# Mutating a nanobody against a response regulator receiver domain

The target is a bacterial response regulator receiver domain-containing protein: MSELNFVLYVEDDPDIQMVAQMALEVVGGLALRACSSGREAVDAAQACQPDLILLDVMMPDMDGPTTLAALRQLPGTANTPVIFMTAKVQAAEVAHYKTLGAIGVIAKPFDPMQLAQQVRQLWQEAGL

The starting nanobody, numbered sequentially along its chain: QLQLVESGGGLVQAGGSMRLSCAASRNDDIFFMGWHRQAPGKQRELVAKILGDKLFYADSVKGRFTISRDNTKNTVYLQMNSLKVEDTAVYYCAAYSMRELEFYWGQGTQVTVSS

Modelled complex:
Amino acid sequence: MSELNFVLYVEDDPDIQMVAQMALEVVGGLALRACSSGREAVDAAQACQPDLILLDVMMPDMDGPTTLAALRQLPGTANTPVIFMTAKVQAAEVAHYKTLGAIGVIAKPFDPMQLAQQVRQLWQEAGL
Amino acid sequence: QLQLVESGGGLVQAGGSMRLSCAASRNDDIFFMGWHRQAPGKQRELVAKILGDKLFYADSVKGRFTISRDNTKNTVYLQMNSLKVEDTAVYYCAAYSMRELEFYWGQGTQVTVSS
């Protein structure tokens, strides 16, 4: 089983991105590549191999599902586990994201003291 | 609920120094505090932030500005040295509350650097 060390994080809101980056890196001890758009994420993924993709659903131009589809075309991220972040966490929405191949969903807004633990729990539950 | 009050702005000559203060109405459940600024016609940008004992600075102010905290007064300071005309902006205190899971902003304080 690979360890969870390096996360590709995609979030267009700079304030939310700053909070999550501090929560994952400083509180959680994870290495992070933060991207502000789906296009930036696709470009970044050509140069790195993250253990996990943490991906906002609602982004302008290139939403989370569209970004994931593009990342799946790249050899370095074709099989990388993904967690979506979204305000919509009703059962139907969660089931939908799992049909897209996500290992889970994290609700927004999130508790920055718990975010890394939530990510690690979903990682463990997926048998990774 | 969380209230942030900035003070210390004003007019200063280039090369001078100024200290900004931001008093928070409480100190529990704050994840981080920091300073942002908005120059006329520009987007708001991060200046500095503090989380616990970790300090972060924008490249444009690194080495000239220092952020610090006095936990006994729920106050964060921004010491601004070697001020430049391009530092002219409204400076906003910001905090992220773990209680509300939201950003809170002060009303801003004007800093004007004259040549």

Every binding outcome here is computed from the interface of a predicted structure, and nothing is measured.

## 1. Phe31Ile and Phe56Arg

What happens when the starting nanobody, our first incumbent, takes Phe31Ile in CDR1 and Phe56Arg in CDR2? The pair is predicted to diminish binding severely. In the incumbent, Phe31 nestles among the target's Val19, Met22, Ala23, Val27, Pro112 and Met113, while Phe56 rests on target Met22. The mutant cannot be placed reliably on the target. Losing a ring from this nonpolar patch or bringing a charge to it could each be costly, and we cannot divide the blame. The starting design stays.

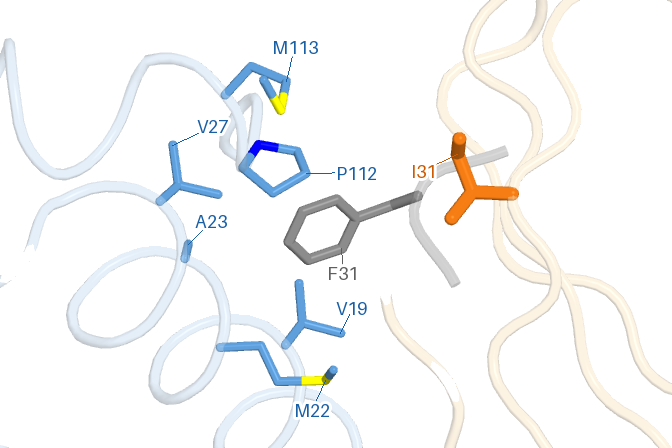
Phe31Ile laid onto the earlier design's pose, with the old side chain gray, the new one orange, and target Val19, Met22, Ala23, Val27, Pro112 and Met113 blue. Dashes in these pictures mark polar contacts in a single prediction; only those that persist from model to model count as bonds in the text.

## 2. Tyr96Thr

How does Tyr96Thr, a move to a small polar residue in CDR3, fare? This mutant is expected to be a far weaker binder. Tyr96 spans Val19 on a target helix and Pro112 on a target loop, and with threonine no dependable binding mode emerges. Threonine has a hydroxyl too, but is probably too short to bridge those surfaces.

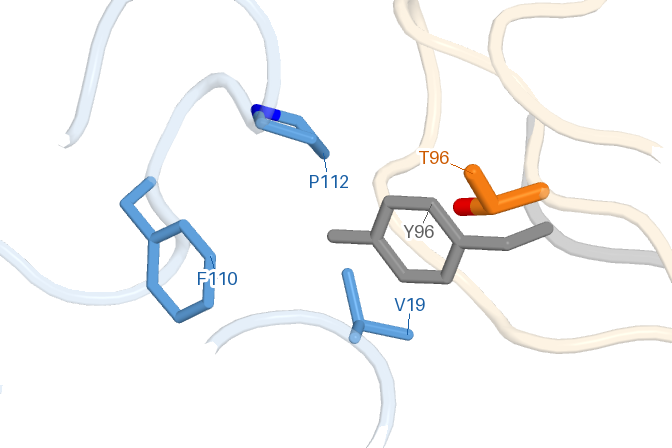
Tyr96Thr beside target Val19, Phe110 and Pro112.

## 3. Leu101Lys

What does Leu101Lys, further along CDR3, do? It is predicted to destabilize the complex greatly. Leu101 lies along the target loop at Pro109, Phe110 and Asp111. Lysine could in principle pair with that aspartate, yet the mutant finds no convincing position. The loop appears to need leucine's nonpolar shape more than a complementary charge.

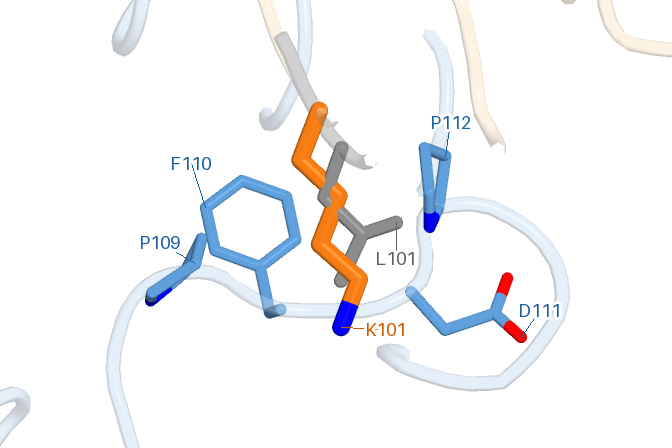
Leu101Lys with target Pro109, Phe110, Asp111 and Pro112.

## 4. Met98Leu

Does it matter if Met98Leu exchanges one hydrophobic CDR3 residue for another? It does: the mutation is predicted to boost binding. Both side chains sit against the target's Pro112 and Met113, so the contacts alone do not explain the gain. Leucine is less flexible and may give up less freedom on settling there. This mutant becomes the incumbent.

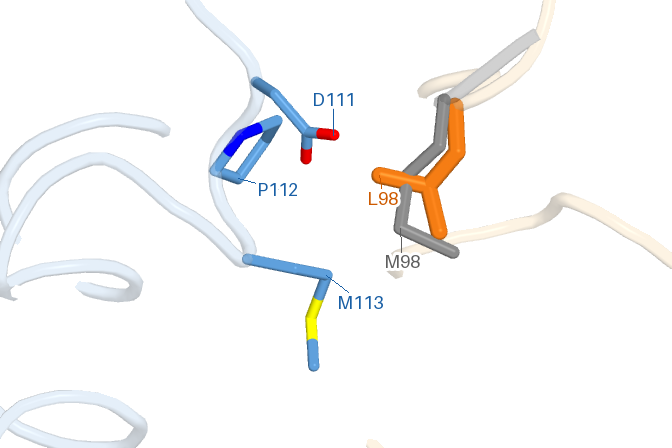
Met98Leu near target Asp111, Pro112 and Met113.

## 5. Leu101Val

What if position 101 stays nonpolar but shrinks, as in Leu101Val? The result is a much poorer predicted binder. Where leucine covers target Pro109, Phe110 and Asp111, valine leaves the whole docking arrangement uncertain. It is a carbon shorter and branches closer to the backbone. Taken with the lysine mutant, this suggests that the position needs both reach and nonpolar character.

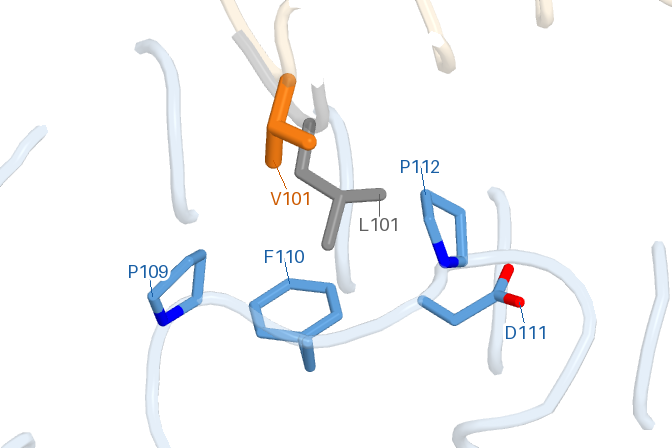
Leu101Val alongside target Pro109, Phe110, Asp111 and Pro112.

## 6. Arg99Asp

What comes of reversing a CDR3 charge with Arg99Asp? Predicted binding is essentially unchanged. Neither residue touches the target consistently. Elsewhere, the nanobody's Lys54 meets target Val26 and its Trp105 gains a hydrogen bond to target Asp15, but these bring no clear advantage. The incumbent keeps its arginine.

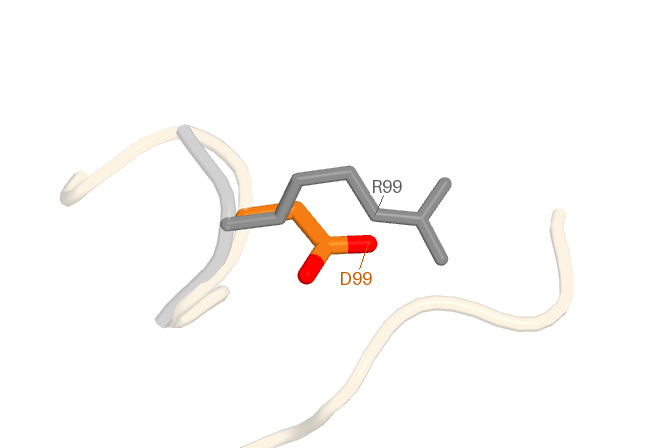
Arg99Asp, with no target residue close enough to draw.

## 7. Phe103Leu

How does CDR3 respond when Phe103Leu replaces a ring with a branched chain? The mutant is expected to be a stronger binder. Phenylalanine contacts the target's Asp15, Met18 and Val19, whereas leucine retains Asp15 and Met18. The nanobody's Phe32 also loses touch with target Val19. Lost contacts hardly explain a gain, though the smaller side chain may fit more comfortably against the helix. Phe103Leu joins Met98Leu in the incumbent.

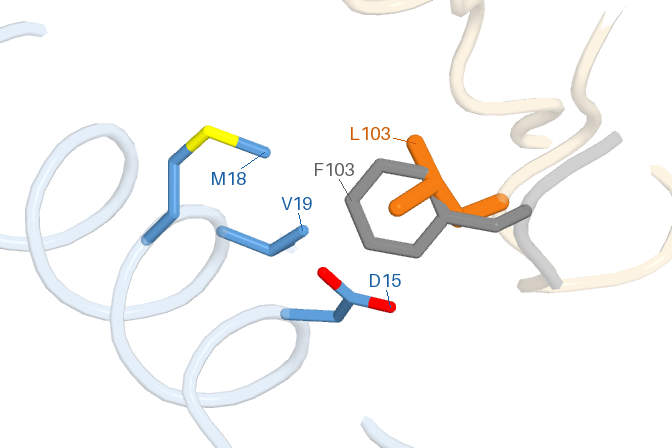
Phe103Leu beside target Asp15, Met18 and Val19.

## 8. Tyr96Lys

What should we expect from Tyr96Lys, which offers a long, charged side chain? It is predicted to diminish binding sharply. Tyrosine's packing against target Val19 and Pro112 gives way to a complex with no trustworthy geometry. Lysine has length, but it lacks a flat ring, and burying its charge between nonpolar residues is likely to be expensive.

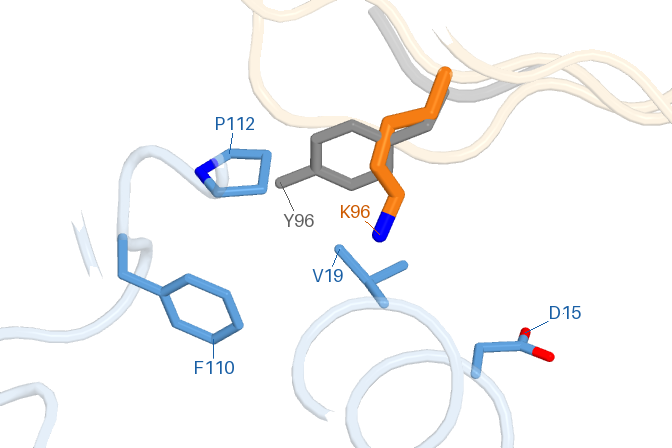
Tyr96Lys laid onto the earlier design's pose, with target Asp15, Val19, Phe110 and Pro112.

## 9. Arg99Asp with Leu103 present

What does Arg99Asp do now that the incumbent carries Leu103? Here it is predicted to stabilize the complex, and it is carried forward. Position 99 still makes no lasting contact with the target. However, the nanobody's Tyr96 gains a hydrogen bond to the backbone of target Phe110, and its Trp105 gains one to target Asp15, while its Leu101 leaves target Pro109. The effect seems indirect, perhaps through the shape of CDR3. The same mutation can fare differently as its neighbors change.

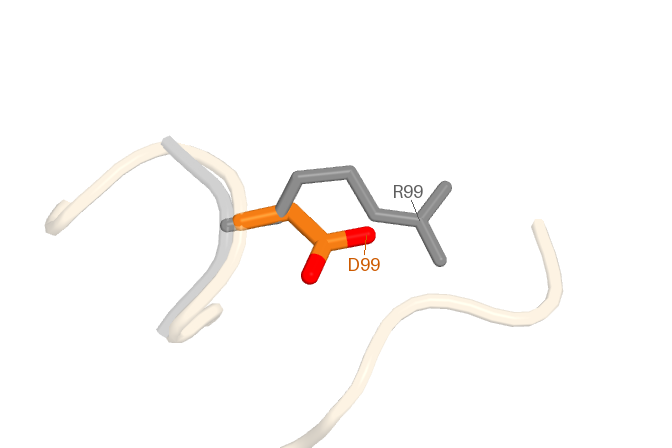
Arg99Asp, with no target residue near enough to appear.

## 10. Glu100Asp

Does shortening the adjacent CDR3 acid through Glu100Asp make a difference? The mutant is expected to bind about as well as the incumbent, which stays. Neither side chain engages the target steadily and the charge is preserved, so the interface probably has little to respond to.

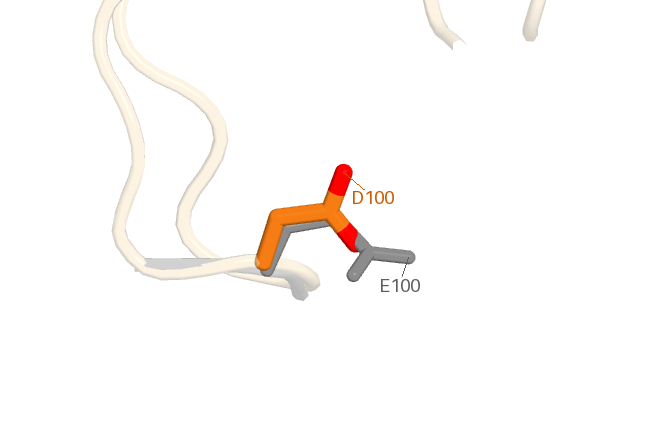
Glu100Asp, too far from the target for any of its residues to be drawn.

## 11. Leu103Thr

What follows if Leu103Thr makes position 103 smaller again? This is a far poorer predicted binder. Leucine leans on target Asp15 and Met18, while threonine only grazes target Val19. The nanobody also loses the packing of its Phe32 on target Met22 and the hydrogen bond from its Tyr96 to target Phe110. Since leucine outranks both phenylalanine and threonine, the site seems to prefer a medium-sized nonpolar group.

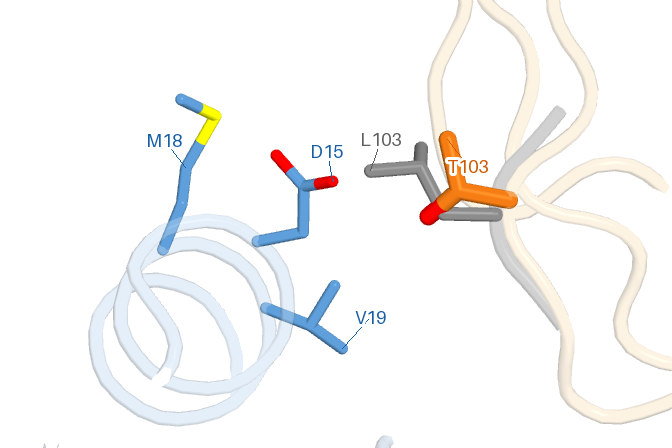
Leu103Thr with target Asp15, Met18 and Val19.

## 12. Phe31Pro

How does Phe31Pro in CDR1 play out? It is predicted to destabilize the complex badly. Phenylalanine reaches target Val19, Met22, Ala23, Val27, Pro112 and Met113, of which proline keeps only Met113. Other nanobody residues shift: Leu51 picks up target Val27 and Met113, Leu98 trades target Met113 for Asp111, and Leu101 lets go of target Phe110 and Asp111. The ring probably anchors the interface, and proline's restricted backbone may add to the disruption.

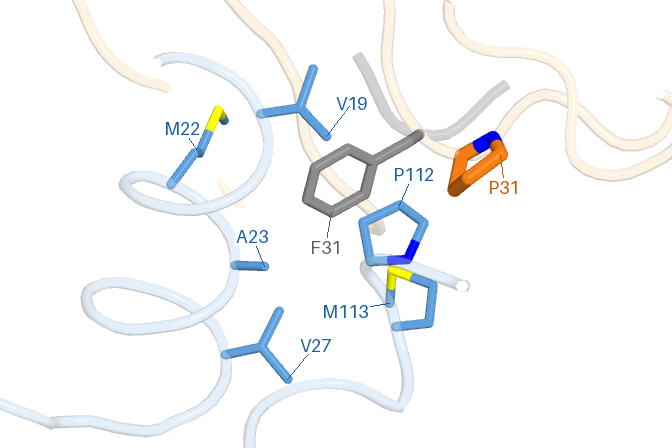
Phe31Pro among target Val19, Met22, Ala23, Val27, Pro112 and Met113.

## 13. Asp29Arg and Leu51Tyr

What about Asp29Arg in CDR1 combined with Leu51Tyr in CDR2? Together they are predicted to boost binding, and both enter the incumbent. Position 29 has no persistent target partner before or after. Tyr51 keeps leucine's contacts with target Met22 and Val26 and extends to Val27. Meanwhile, the nanobody's Phe32 regains target Val19, and its Phe31 loses target Ala23. Broader coverage of the helix by tyrosine is a plausible reason, but neither mutation is tested alone, so the credit belongs to the pair.

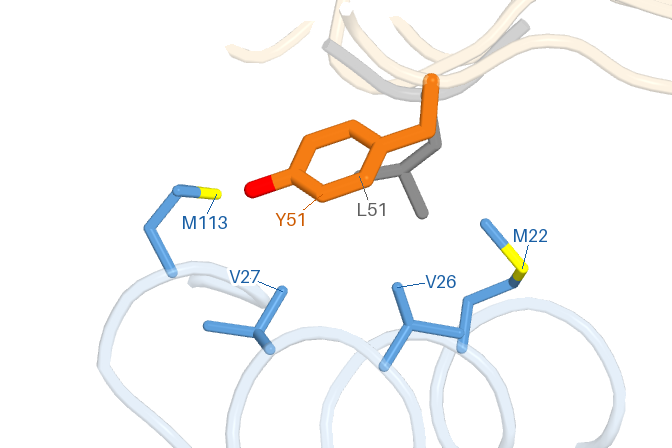
Leu51Tyr near target Met22, Val26, Val27 and Met113.

## 14. Lys49Ile and Tyr96Met

Where do Lys49Ile in CDR2 and Tyr96Met in CDR3 take us? This mutant is expected to be a much weaker binder. In the incumbent, Lys49 lies against target Met22, and Tyr96 against target Val19 and Pro112. Although both replacements are hydrophobic, the mutant has no well-defined placement. Losing the ring fits the earlier results at position 96, but Lys49Ile may contribute as well.

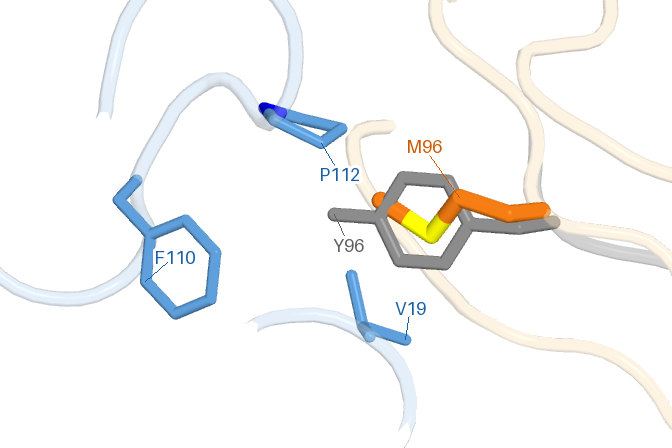
Tyr96Met beside target Val19, Phe110 and Pro112.

## 15. Tyr96Phe

What if Tyr96Phe removes only the hydroxyl? The mutant is a poorer predicted binder, though the drop is smaller than with the other replacements here. Phenylalanine preserves the packing on target Val19 and Pro112, while the nanobody's Phe32 slips off that valine. The ring thus seems to do much of the work, with the hydroxyl adding something. The earlier hydrogen bond to target Phe110 hints at a polar role, but it is not a steady feature of this incumbent.

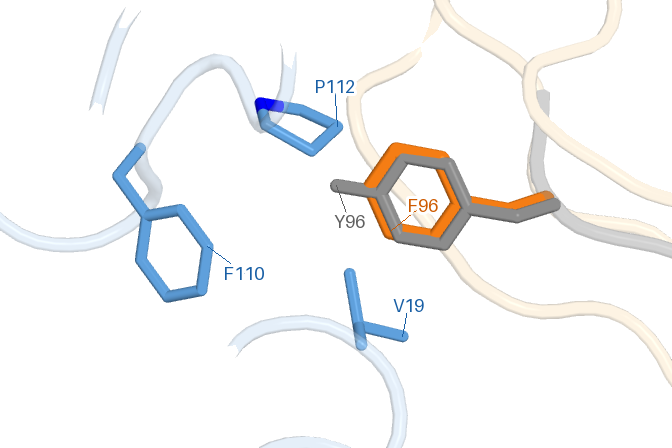
Tyr96Phe with target Val19, Phe110 and Pro112.

## 16. Glu102Lys

How does the CDR3 charge reversal Glu102Lys compare? It is predicted to leave binding about where it is. Neither glutamate nor lysine holds a contact with the target, which probably explains why the charge matters little. The incumbent stands.

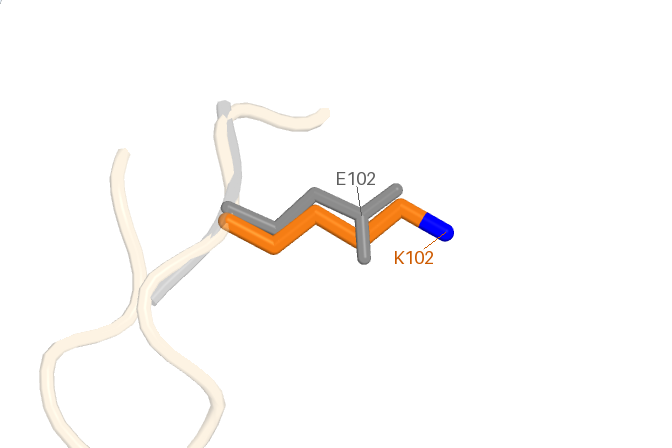
Glu102Lys, with no target residue within drawing distance.

## What the predictions favor

The best design carries Asp29Arg, Leu51Tyr, Met98Leu, Arg99Asp and Phe103Leu. Its interface is modelled with confidence, and it is expected to be a far stronger binder than the starting nanobody.

Its sequence: QLQLVESGGGLVQAGGSMRLSCAASRNDRIFFMGWHRQAPGKQRELVAKIYGDKLFYADSVKGRFTISRDNTKNTVYLQMNSLKVEDTAVYYCAAYSLDELELYWGQGTQVTVSS

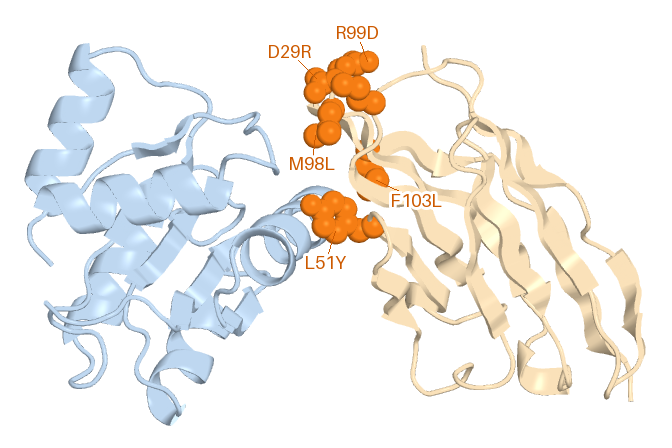
The whole final complex, with the target pale blue, the nanobody pale orange, and side chains that differ from the start as orange spheres.

The predictions favor a binder that covers the target's largely nonpolar helical face from Asp15 to Val27, together with its loop from Phe110 to Met113. Aromatic rings at nanobody positions 31 and 96 bridge these surfaces, with phenylalanine favored at 31 and tyrosine at 96. The nanobody's Phe32, Lys49, Tyr51 and Phe56 gather around target Met22, its His36 and Lys54 touch target Met18 and Val26 respectively, and its Trp105 hydrogen-bonds to target Asp15.

Among the residues tried, leucine is preferred at nanobody positions 98 and 101, against the loop, and at 103, against the helix. Positions 100 and 102 tolerate the changes made, while aspartate at 99 is favored only once Leu103 is present. The changes to avoid are removing the aromatic ring at 31 or 96, placing lysine at 96 or 101, and shortening the leucine at 101 or 103.